Antibody variants against the RNA-binding protein KhpA

Target, KhpA: MRDLVLWLARELVERKDGVKVEVLERDRSTVLELSVAPDDLGRVIGRGGRTAKALRTVLDAAARREGRRAVLDILD

Starting antibody Fv, with VH and VL each numbered sequentially: VH: QVQLQESGPGLVKPSQTLSLTCSFSGFSLSDKGQGVGWIRQPSGKGLEWLAHIRYDDSKNYNPSLKSRLTISKDTSKNQVSLKITSVTAADTAVYFCAHYDDNINAFAYWGQGTLVTVSS VL: DIQMTQSTSSLSASVGDRVTITCRASQSIGYVLNWYQQKPGKAVKLLIYYAKLLQSGVPSRFSGSGSGTDYTLTISSLQQEDFATYFCQQSDDDVLTFGQGTKLEIK

Predicted starting complex, target first:
């Protein structure tokens, strides 16, 4: 899941070296904290939040295949 | 450096068309990610988003007002216009234009606003 | 449409107080929430975008937090110039909506 989010975010941004994903394990879910360069936030969020919603949909599909739940948090 | 200024008629009679112009500097609608929106505020009330237009001519309208609104741009003049047809007293408000920035998904800089009164 | 609710319409405070203003969305808005400051006779000013990022030129006493449906604006030590009306606004949809505003008044 971490590597999937990292790869997708790196394809969306201009500063690939500014992309980081931290993983936090919870009781019933995994939280992925995605960080990007400030000037790349609009590229990962998109108009009307549509890109971020697509990332969350892909993450949810990947998590379900592993029998898990995941939440994506987008940080600067 | 980003500055926006609204220009409008001040007074409009019911049933007429309200025409507003936003003149701006410090950015261009030829530049990717740039846009301009219109927001209004009746006296003593909150802010209501009306419409915005982007550099690529993409437009979004408040659906409760969509049939009465037309937004357009003149990129070479750094101007954006809003028309509101069939005005009533409910359209009396201060009208703001604001720079919408796709990277932050927010109205980054606002004009001072112009009062439009619809006389009954 | 996504409805934005600021449950407190008016709030009294003194200079130096820590002030918190809340905003609730009718559905999750994925951090795509902005805070604006309005003073009479002045242009509206963007304070915070993406729930917690400070706009350039905004004093560090302003901060934002929240996720999902519940968001807050905090002023850590209220200054005289901070008496104003504060609006939240979501951009997680093609239709943009504002909260009704919270007026911060001198006690």
């Amino acid at each position: 899941m971490r590597d999937l989010v990292l790869w997708l975010a790196r394809e969306l941004v201009e500063r690939k070296d500014g992309v980081k994903v931290e993983v936090l394990e919870r009781d019933r879910s995994t939280v992925l904290e995605l960080s990007v360069a400030p000037d790349d936030l609009g590229r990962v969020i998109g108009r009307g939040g549509r890109t971020a919603k697509a990332l969350r949909t892909v993450l949810d599909a990947a998590a379900r295949r592993e029998g898990r739940r995941a939440v994506l948090d987008i940080l600067d | 450096q980003v500055q926006l200024q609204e220009s409008g008629p001040g007074l409009v009679k019911p049933s007429q068309t309200l025409s507003l112009t936003c003149s701006f500097s410090g950015f261009s609608l030829s530049d990717k990610g740039q846009g301009v929106g219109w927001i209004r505020q009746p006296s003593g009330k909150g802010l209501e988003w009306l419409a915005h237009i982007r550099y690529d001519d993409s437009k979004n309208y408040n659906p409760s007002l969509k049939s009465r609104l037309t937004i357009s741009k003149d990129t070479s003049k750094n101007q954006v216009s809003l028309k509101i047809t069939s005005v009533t007293a409910a359209d009396t408000a201060v009208y703001f234009c604001a720079h919408y920035d796709d990277n932050i998904n927010a109205f980054a800089y606002w004009g001072q606003g112009t009062l439009v009164t619809v006389s009954s | 449409d996504i409805q934005m609710t600021q449950s407190t319409s008016s709030l009294s405070a003194s200079v130096g107080d820590r002030v918190t203003i809340t905003c609730r969305a009718s559905q999750s808005i994925g951090y795509v929430l902005n805070w604006y400051q309005q003073k009479p006779g002045k242009a509206v000013k963007l304070l915070i975008y993406y729930a917690k990022l400070l706009q350039s030129g905004v004093p560090s006493r302003f901060s934002g937090s929240g996720s999902g449906t519940d968001y807050t604006l905090t002023i850590s030590s209220l200054q005289q110039e901070d008496f104003a009306t504060y609006f939240c606004q979501q951009s997680d949809d093609d239709v943009l909506t504002f909260g009704q505003g919270t007026k911060l008044e001198i006690k």

All structures and binding effects here are computed predictions, not laboratory measurements.

Problem 1. If we make VH D56S and N105W, do we lose predicted affinity?

Solution. Yes, it falls sharply. In the starting design, our first baseline, VH Asp56 forms a salt bridge with target Arg47, and VH Asn105 hydrogen-bonds to the backbone of target Gly46. The variant has no reliable placement, perhaps through lost charge or added bulk against this loop.

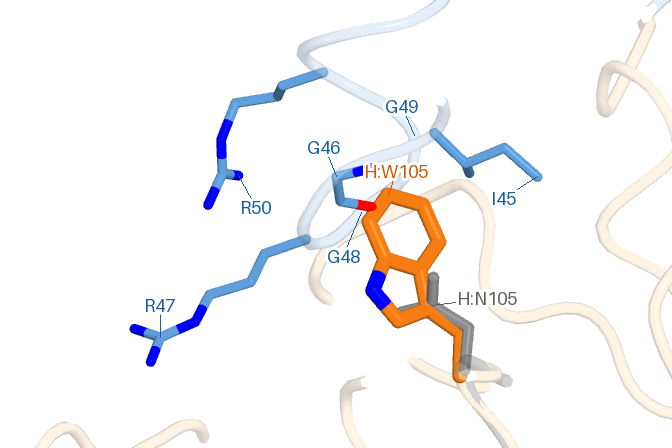
VH N105W overlaid on the baseline pose near target Gly46 and Arg47, with the old side chain gray, the new one orange and target residues blue. The close-ups each come from a single predicted structure, whose polar contacts are dashed; some don't hold up in repeat predictions, and the text doesn't count them.

Problem 2. Would the VL D92Y and D94G variant be preferred over the baseline?

Solution. No, the baseline is predicted to bind far better. VL Asp92 and Asp94 pair with target Lys53 and Arg50, respectively. Removing both acids plausibly weakens that attraction, and the variant's position becomes uncertain.

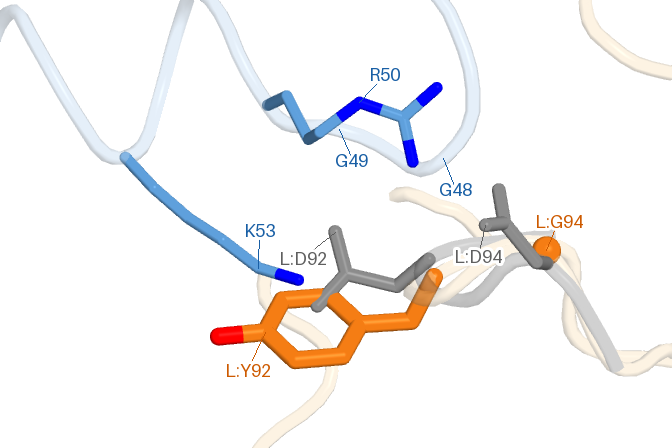
VL D92Y and D94G overlaid on the baseline pose near target Arg50 and Lys53.

Problem 3. Is it true that VH D56H and S58Q would leave modelled binding unaffected?

Solution. No, it would drop steeply. VH Ser58 only grazes target Arg47, whereas VH Asp56 makes a salt bridge to it. No dependable complex emerges; losing that acid is a suspect shared with step 1.

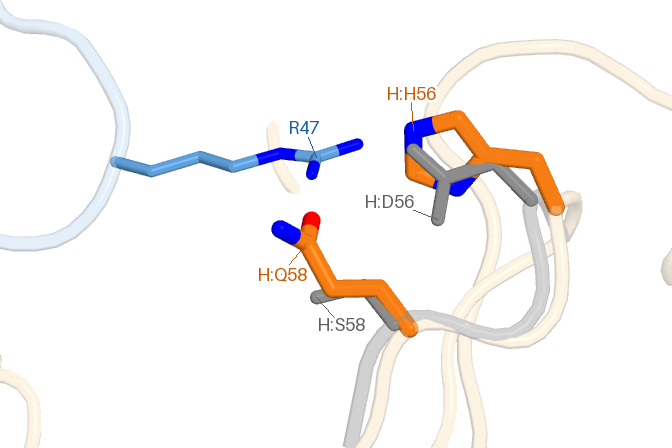
VH D56H and S58Q overlaid on the baseline pose near target Arg47.

Problem 4. If we make VL G30Q and Y31D, do we lose predicted affinity?

Solution. Yes, a great deal. VL Gly30 brushes target Arg56, while VL Tyr31 rests against target Asp73 and hydrogen-bonds to it. The new contacts are uncertain, but an aspartate facing another acid may be repelled.

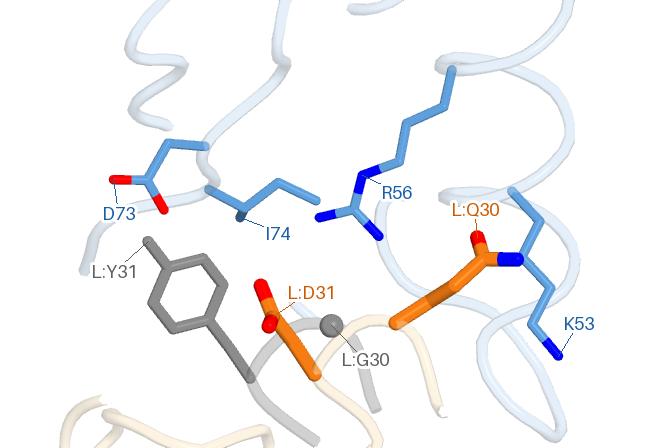
VL G30Q and Y31D with target Arg56 and Asp73.

Problem 5. Would VH R54H with VL D92Y be preferred over the baseline?

Solution. No, predicted binding strongly favors the baseline. VH Arg54 lies against target Arg47 despite their like charges, and VL Asp92 pairs with target Lys53. The variant cannot be placed reliably. D92Y also features in step 2, but neither step isolates it.

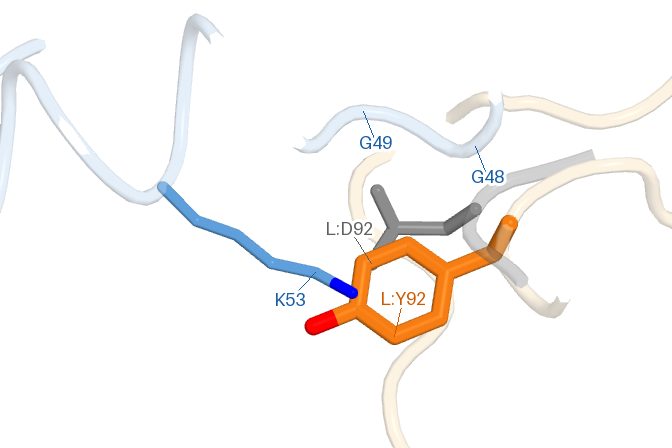
VL D92Y with target Gly48, Gly49 and Lys53.

Problem 6. Is it true that VH S58V and VL G30H would leave modelled binding unaffected?

Solution. No, it would fall greatly. VH Ser58 and VL Gly30 only skim target Arg47 and Arg56, respectively. Such light contacts do not explain why the variant lacks a convincing fit.

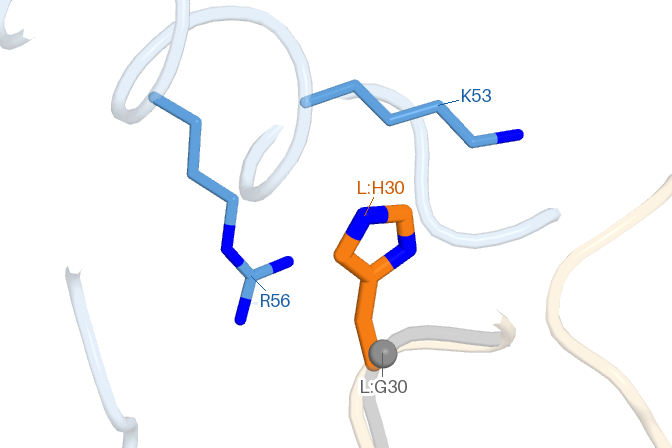
VL G30H overlaid on the baseline pose near target Lys53 and Arg56.

Problem 7. If we make VL Y31I and D93T, do we lose predicted affinity?

Solution. No, we gain a great deal, and both edits enter the baseline. VL residue 31 trades its hydrogen bond to target Asp73 for packing against target Ile45 and Asp76, while VL residue 93 grazes target Gly48 before and after. VL Lys52 gains packing against target Asp76, and VH Asn103 loses its hydrogen bonding to target Gly42. Nonpolar contact between the isoleucines may drive the gain, though neither edit is tested alone.

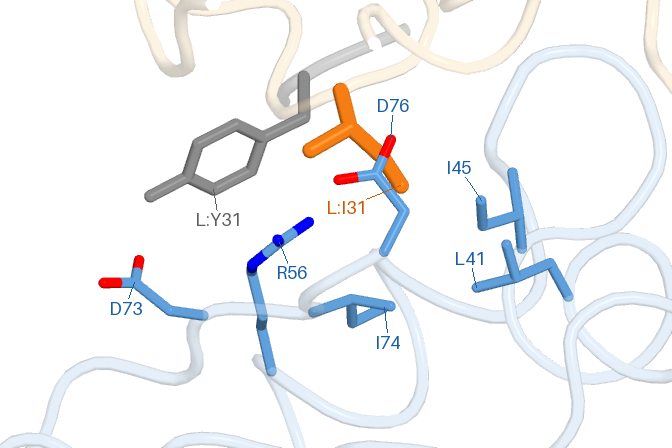
VL Y31I with target Ile45, Asp73 and Asp76.

Problem 8. Would the VL I31Y and D94E variant be preferred over the baseline?

Solution. No, the baseline is expected to bind far better. Tyrosine may fit poorly where VL Ile31 meets target Ile45 and Asp76, and a longer acid may disturb the VL Asp94 salt bridge to target Arg50. Without a trustworthy structure, both explanations stay open.

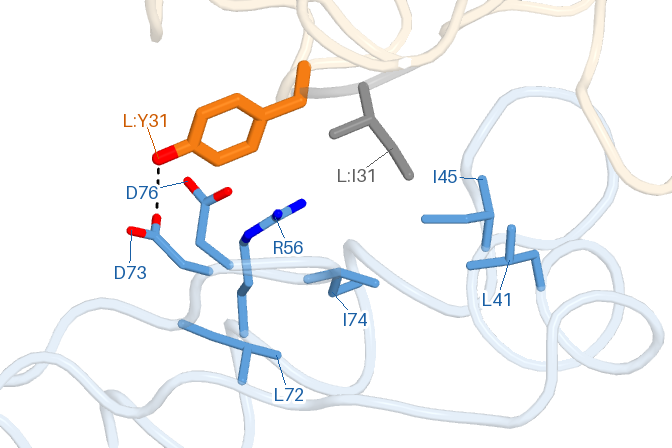
VL I31Y with target Ile45, Asp73 and Asp76.

Problem 9. Is it true that VH S58E would leave modelled binding unaffected?

Solution. Yes, essentially, so the baseline stands. Where serine hardly reaches target Arg47, glutamate forms salt bridges with target Arg47 and Arg50. VH Asn105 adds a hydrogen bond to the backbone of target Gly48. However, VH Arg54 now sits near target Arg50, and that repulsion may offset the gains.

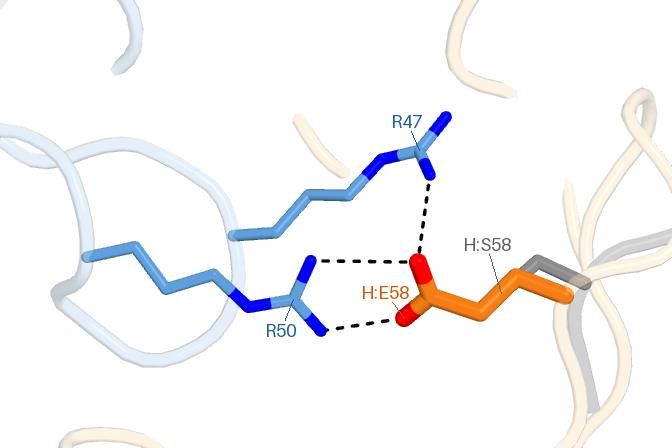
VH S58E with target Arg47 and Arg50.

Problem 10. If we make VH N105R and VL K52N, do we lose predicted affinity?

Solution. Yes, it falls sharply. The edits replace VH Asn105, which bonds to the backbone of target Gly46, and VL Lys52, which forms a salt bridge with target Asp76. The resulting arrangement is unclear, but losing that pair or placing arginine beside a positive loop could each hurt.

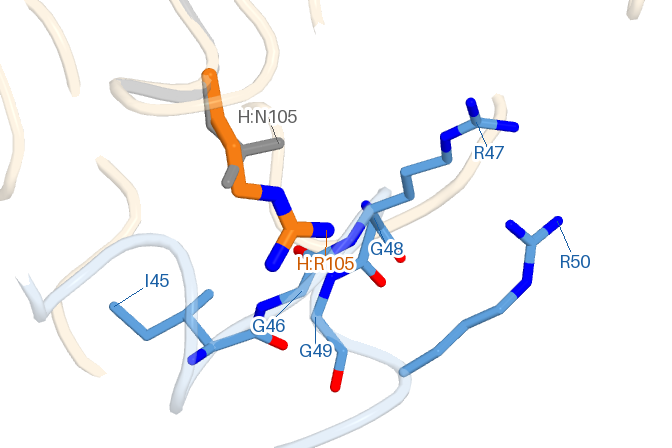
VH N105R overlaid on the baseline pose near target Gly46, Arg47 and Arg50.

Problem 11. Would the VH S58E and Y100L variant be preferred over the baseline?

Solution. Yes, it is predicted to bind better, and both edits carry forward. The contacts of step 9 return, plus a hydrogen bond between the backbones of VL Thr93 and target Gly48. Since S58E alone is neutral, Y100L appears to make the difference in this pairing. Neither tyrosine nor leucine there touches the target steadily, so the effect is probably indirect.

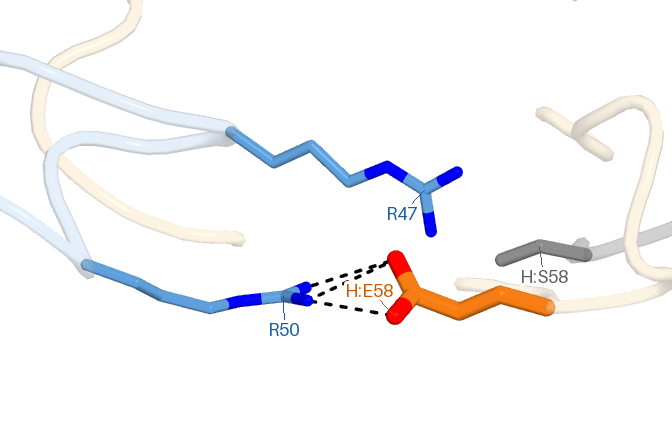
VH S58E with target Arg47 and Arg50.

Problem 12. Is it true that VL I31R and Y50R would leave modelled binding unaffected?

Solution. No, it would drop steeply. VL Ile31 and Tyr50 both cover Leu41 and Ile45 on a target helix. The variant finds no clear placement, plausibly because burying charges against this nonpolar patch is costly.

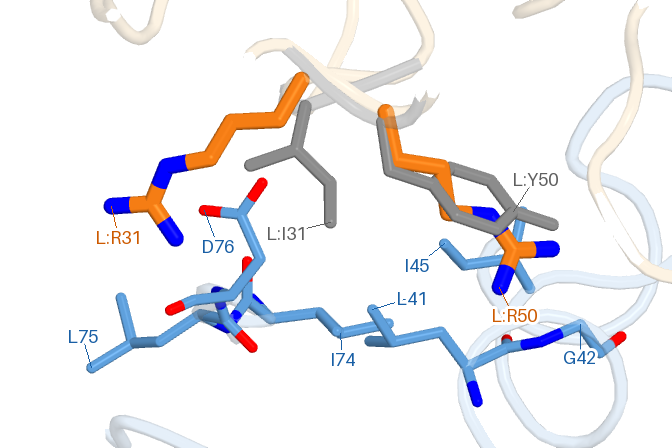
VL I31R and Y50R overlaid on the baseline pose near target Leu41 and Ile45.

Problem 13. If we make VL T93R, do we lose predicted affinity?

Solution. No, it stays about level, and the baseline is retained. Both threonine and arginine bond to target Gly48 backbone to backbone, which probably explains why this swap matters little.

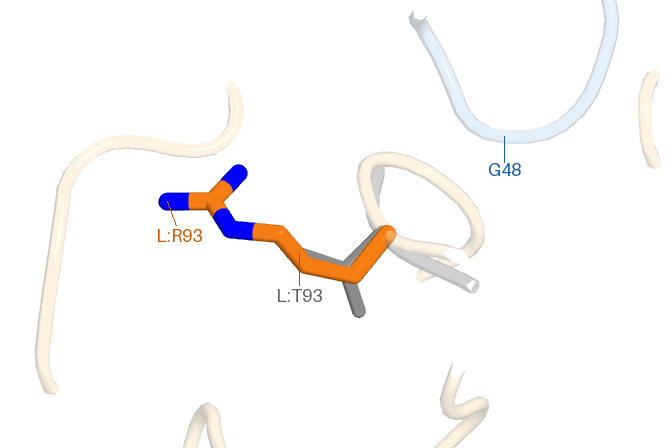
VL T93R with target Gly48.

Problem 14. Would VH D102E with VL T93L be preferred over the baseline?

Solution. No, the baseline is predicted to bind far better. VH Glu102 still lies against target Arg47 but lacks the aspartate's salt bridge. VL Leu93 keeps the backbone bond and adds packing against target Arg50. The antibody shifts, breaking the bridges from VH Asp56 to target Arg47 and VH Glu58 to target Arg50. Either edit could be displacing this charge network.

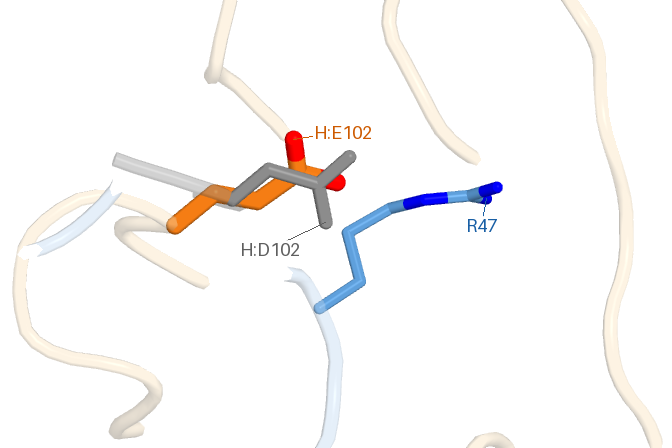
VH D102E with target Arg47.

Problem 15. Is it true that VH R54H would leave modelled binding unaffected?

Solution. No, it would rise, and the edit joins the baseline. VH Arg54 holds a positive charge near target Arg47 and Arg50. Histidine, mostly neutral, keeps the packing against target Arg47 and hydrogen-bonds to it, likely relieving repulsion. VL Tyr50 also gains contact with target Gly42. This casts suspicion on VL D92Y in step 5, although that baseline differs.

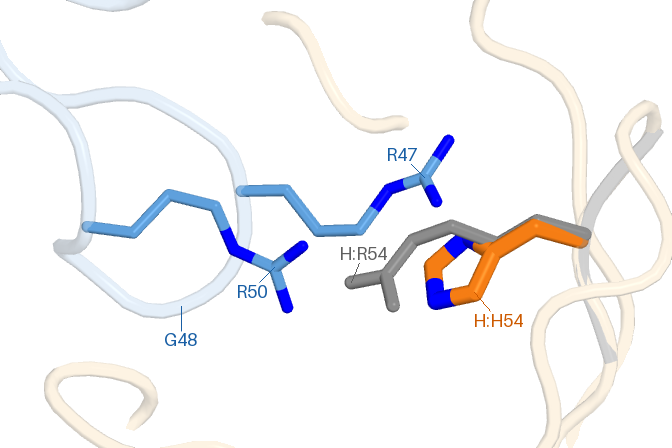
VH R54H with target Arg47 and Arg50.

Problem 16. If we make VL D92E, do we lose predicted affinity?

Solution. Yes, it falls. In this baseline VL Asp92 only brushes target Gly48 and Gly49; glutamate does likewise and also grazes target Arg56. These contacts leave the loss unexplained.

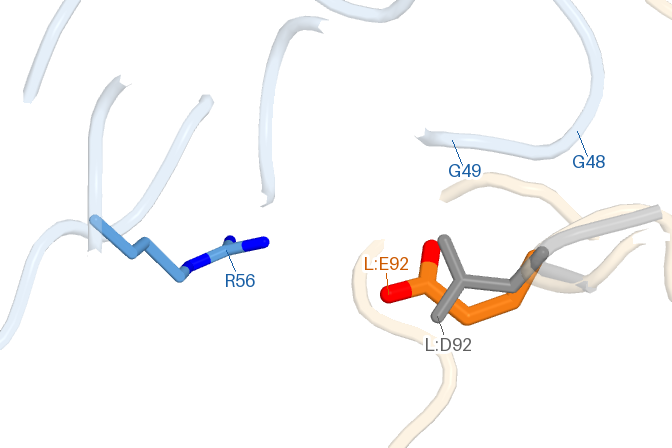
VL D92E with target Gly48, Gly49 and Arg56.

Problem 17. Would VH Y55D with VL D94V be preferred over the baseline?

Solution. No, they are predicted to bind about equally, so the baseline stays. VH Asp55 turns a glancing contact with target Arg47 into a salt bridge, while VL Val94 gives up the bridge to target Arg50. VL Tyr50 also loses its packing against target Gly42. The gain and losses may cancel.

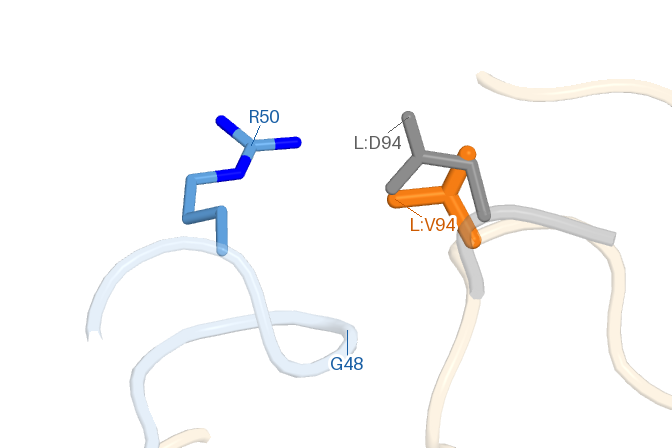
VL D94V with target Gly48 and Arg50.

The best design comes from step 15 and is predicted to bind far better than the start. It carries VH R54H, S58E and Y100L with VL Y31I and D93T.

Final sequence: VH: QVQLQESGPGLVKPSQTLSLTCSFSGFSLSDKGQGVGWIRQPSGKGLEWLAHIHYDDEKNYNPSLKSRLTISKDTSKNQVSLKITSVTAADTAVYFCAHLDDNINAFAYWGQGTLVTVSS VL: DIQMTQSTSSLSASVGDRVTITCRASQSIGIVLNWYQQKPGKAVKLLIYYAKLLQSGVPSRFSGSGSGTDYTLTISSLQQEDFATYFCQQSDTDVLTFGQGTKLEIK

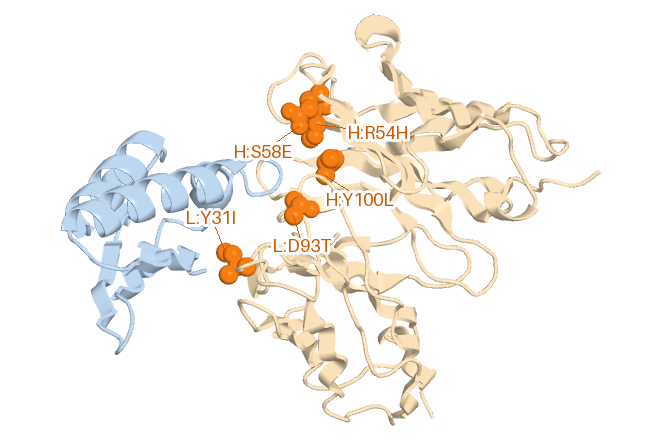
The final complex, with the target pale blue, the binder pale orange and side chains that differ from the start as orange spheres.

The predictions favor acids around the target's arginines: VH Asp56, Glu58 and Asp102 at target Arg47, and VH Glu58 and VL Asp94 at target Arg50. Nearby, they prefer VH His54 to arginine, retain the small, polar VH Asn105 against the backbone of target Gly46 and Gly48, and favor VH Leu100 alongside Glu58. Target Leu41 and Ile45 suit the nonpolar cover of VL Ile31, Val32 and Tyr50, while positive VL Lys52 meets target Asp76.

The predictions caution against charges on that nonpolar patch, bulk at VH 105 and removal of VH Asp56, though this evidence comes from paired edits. Every variant that lengthens an aspartate to glutamate fares worse, with only VL D92E tested alone, and an extra salt bridge does not by itself ensure stronger predicted binding.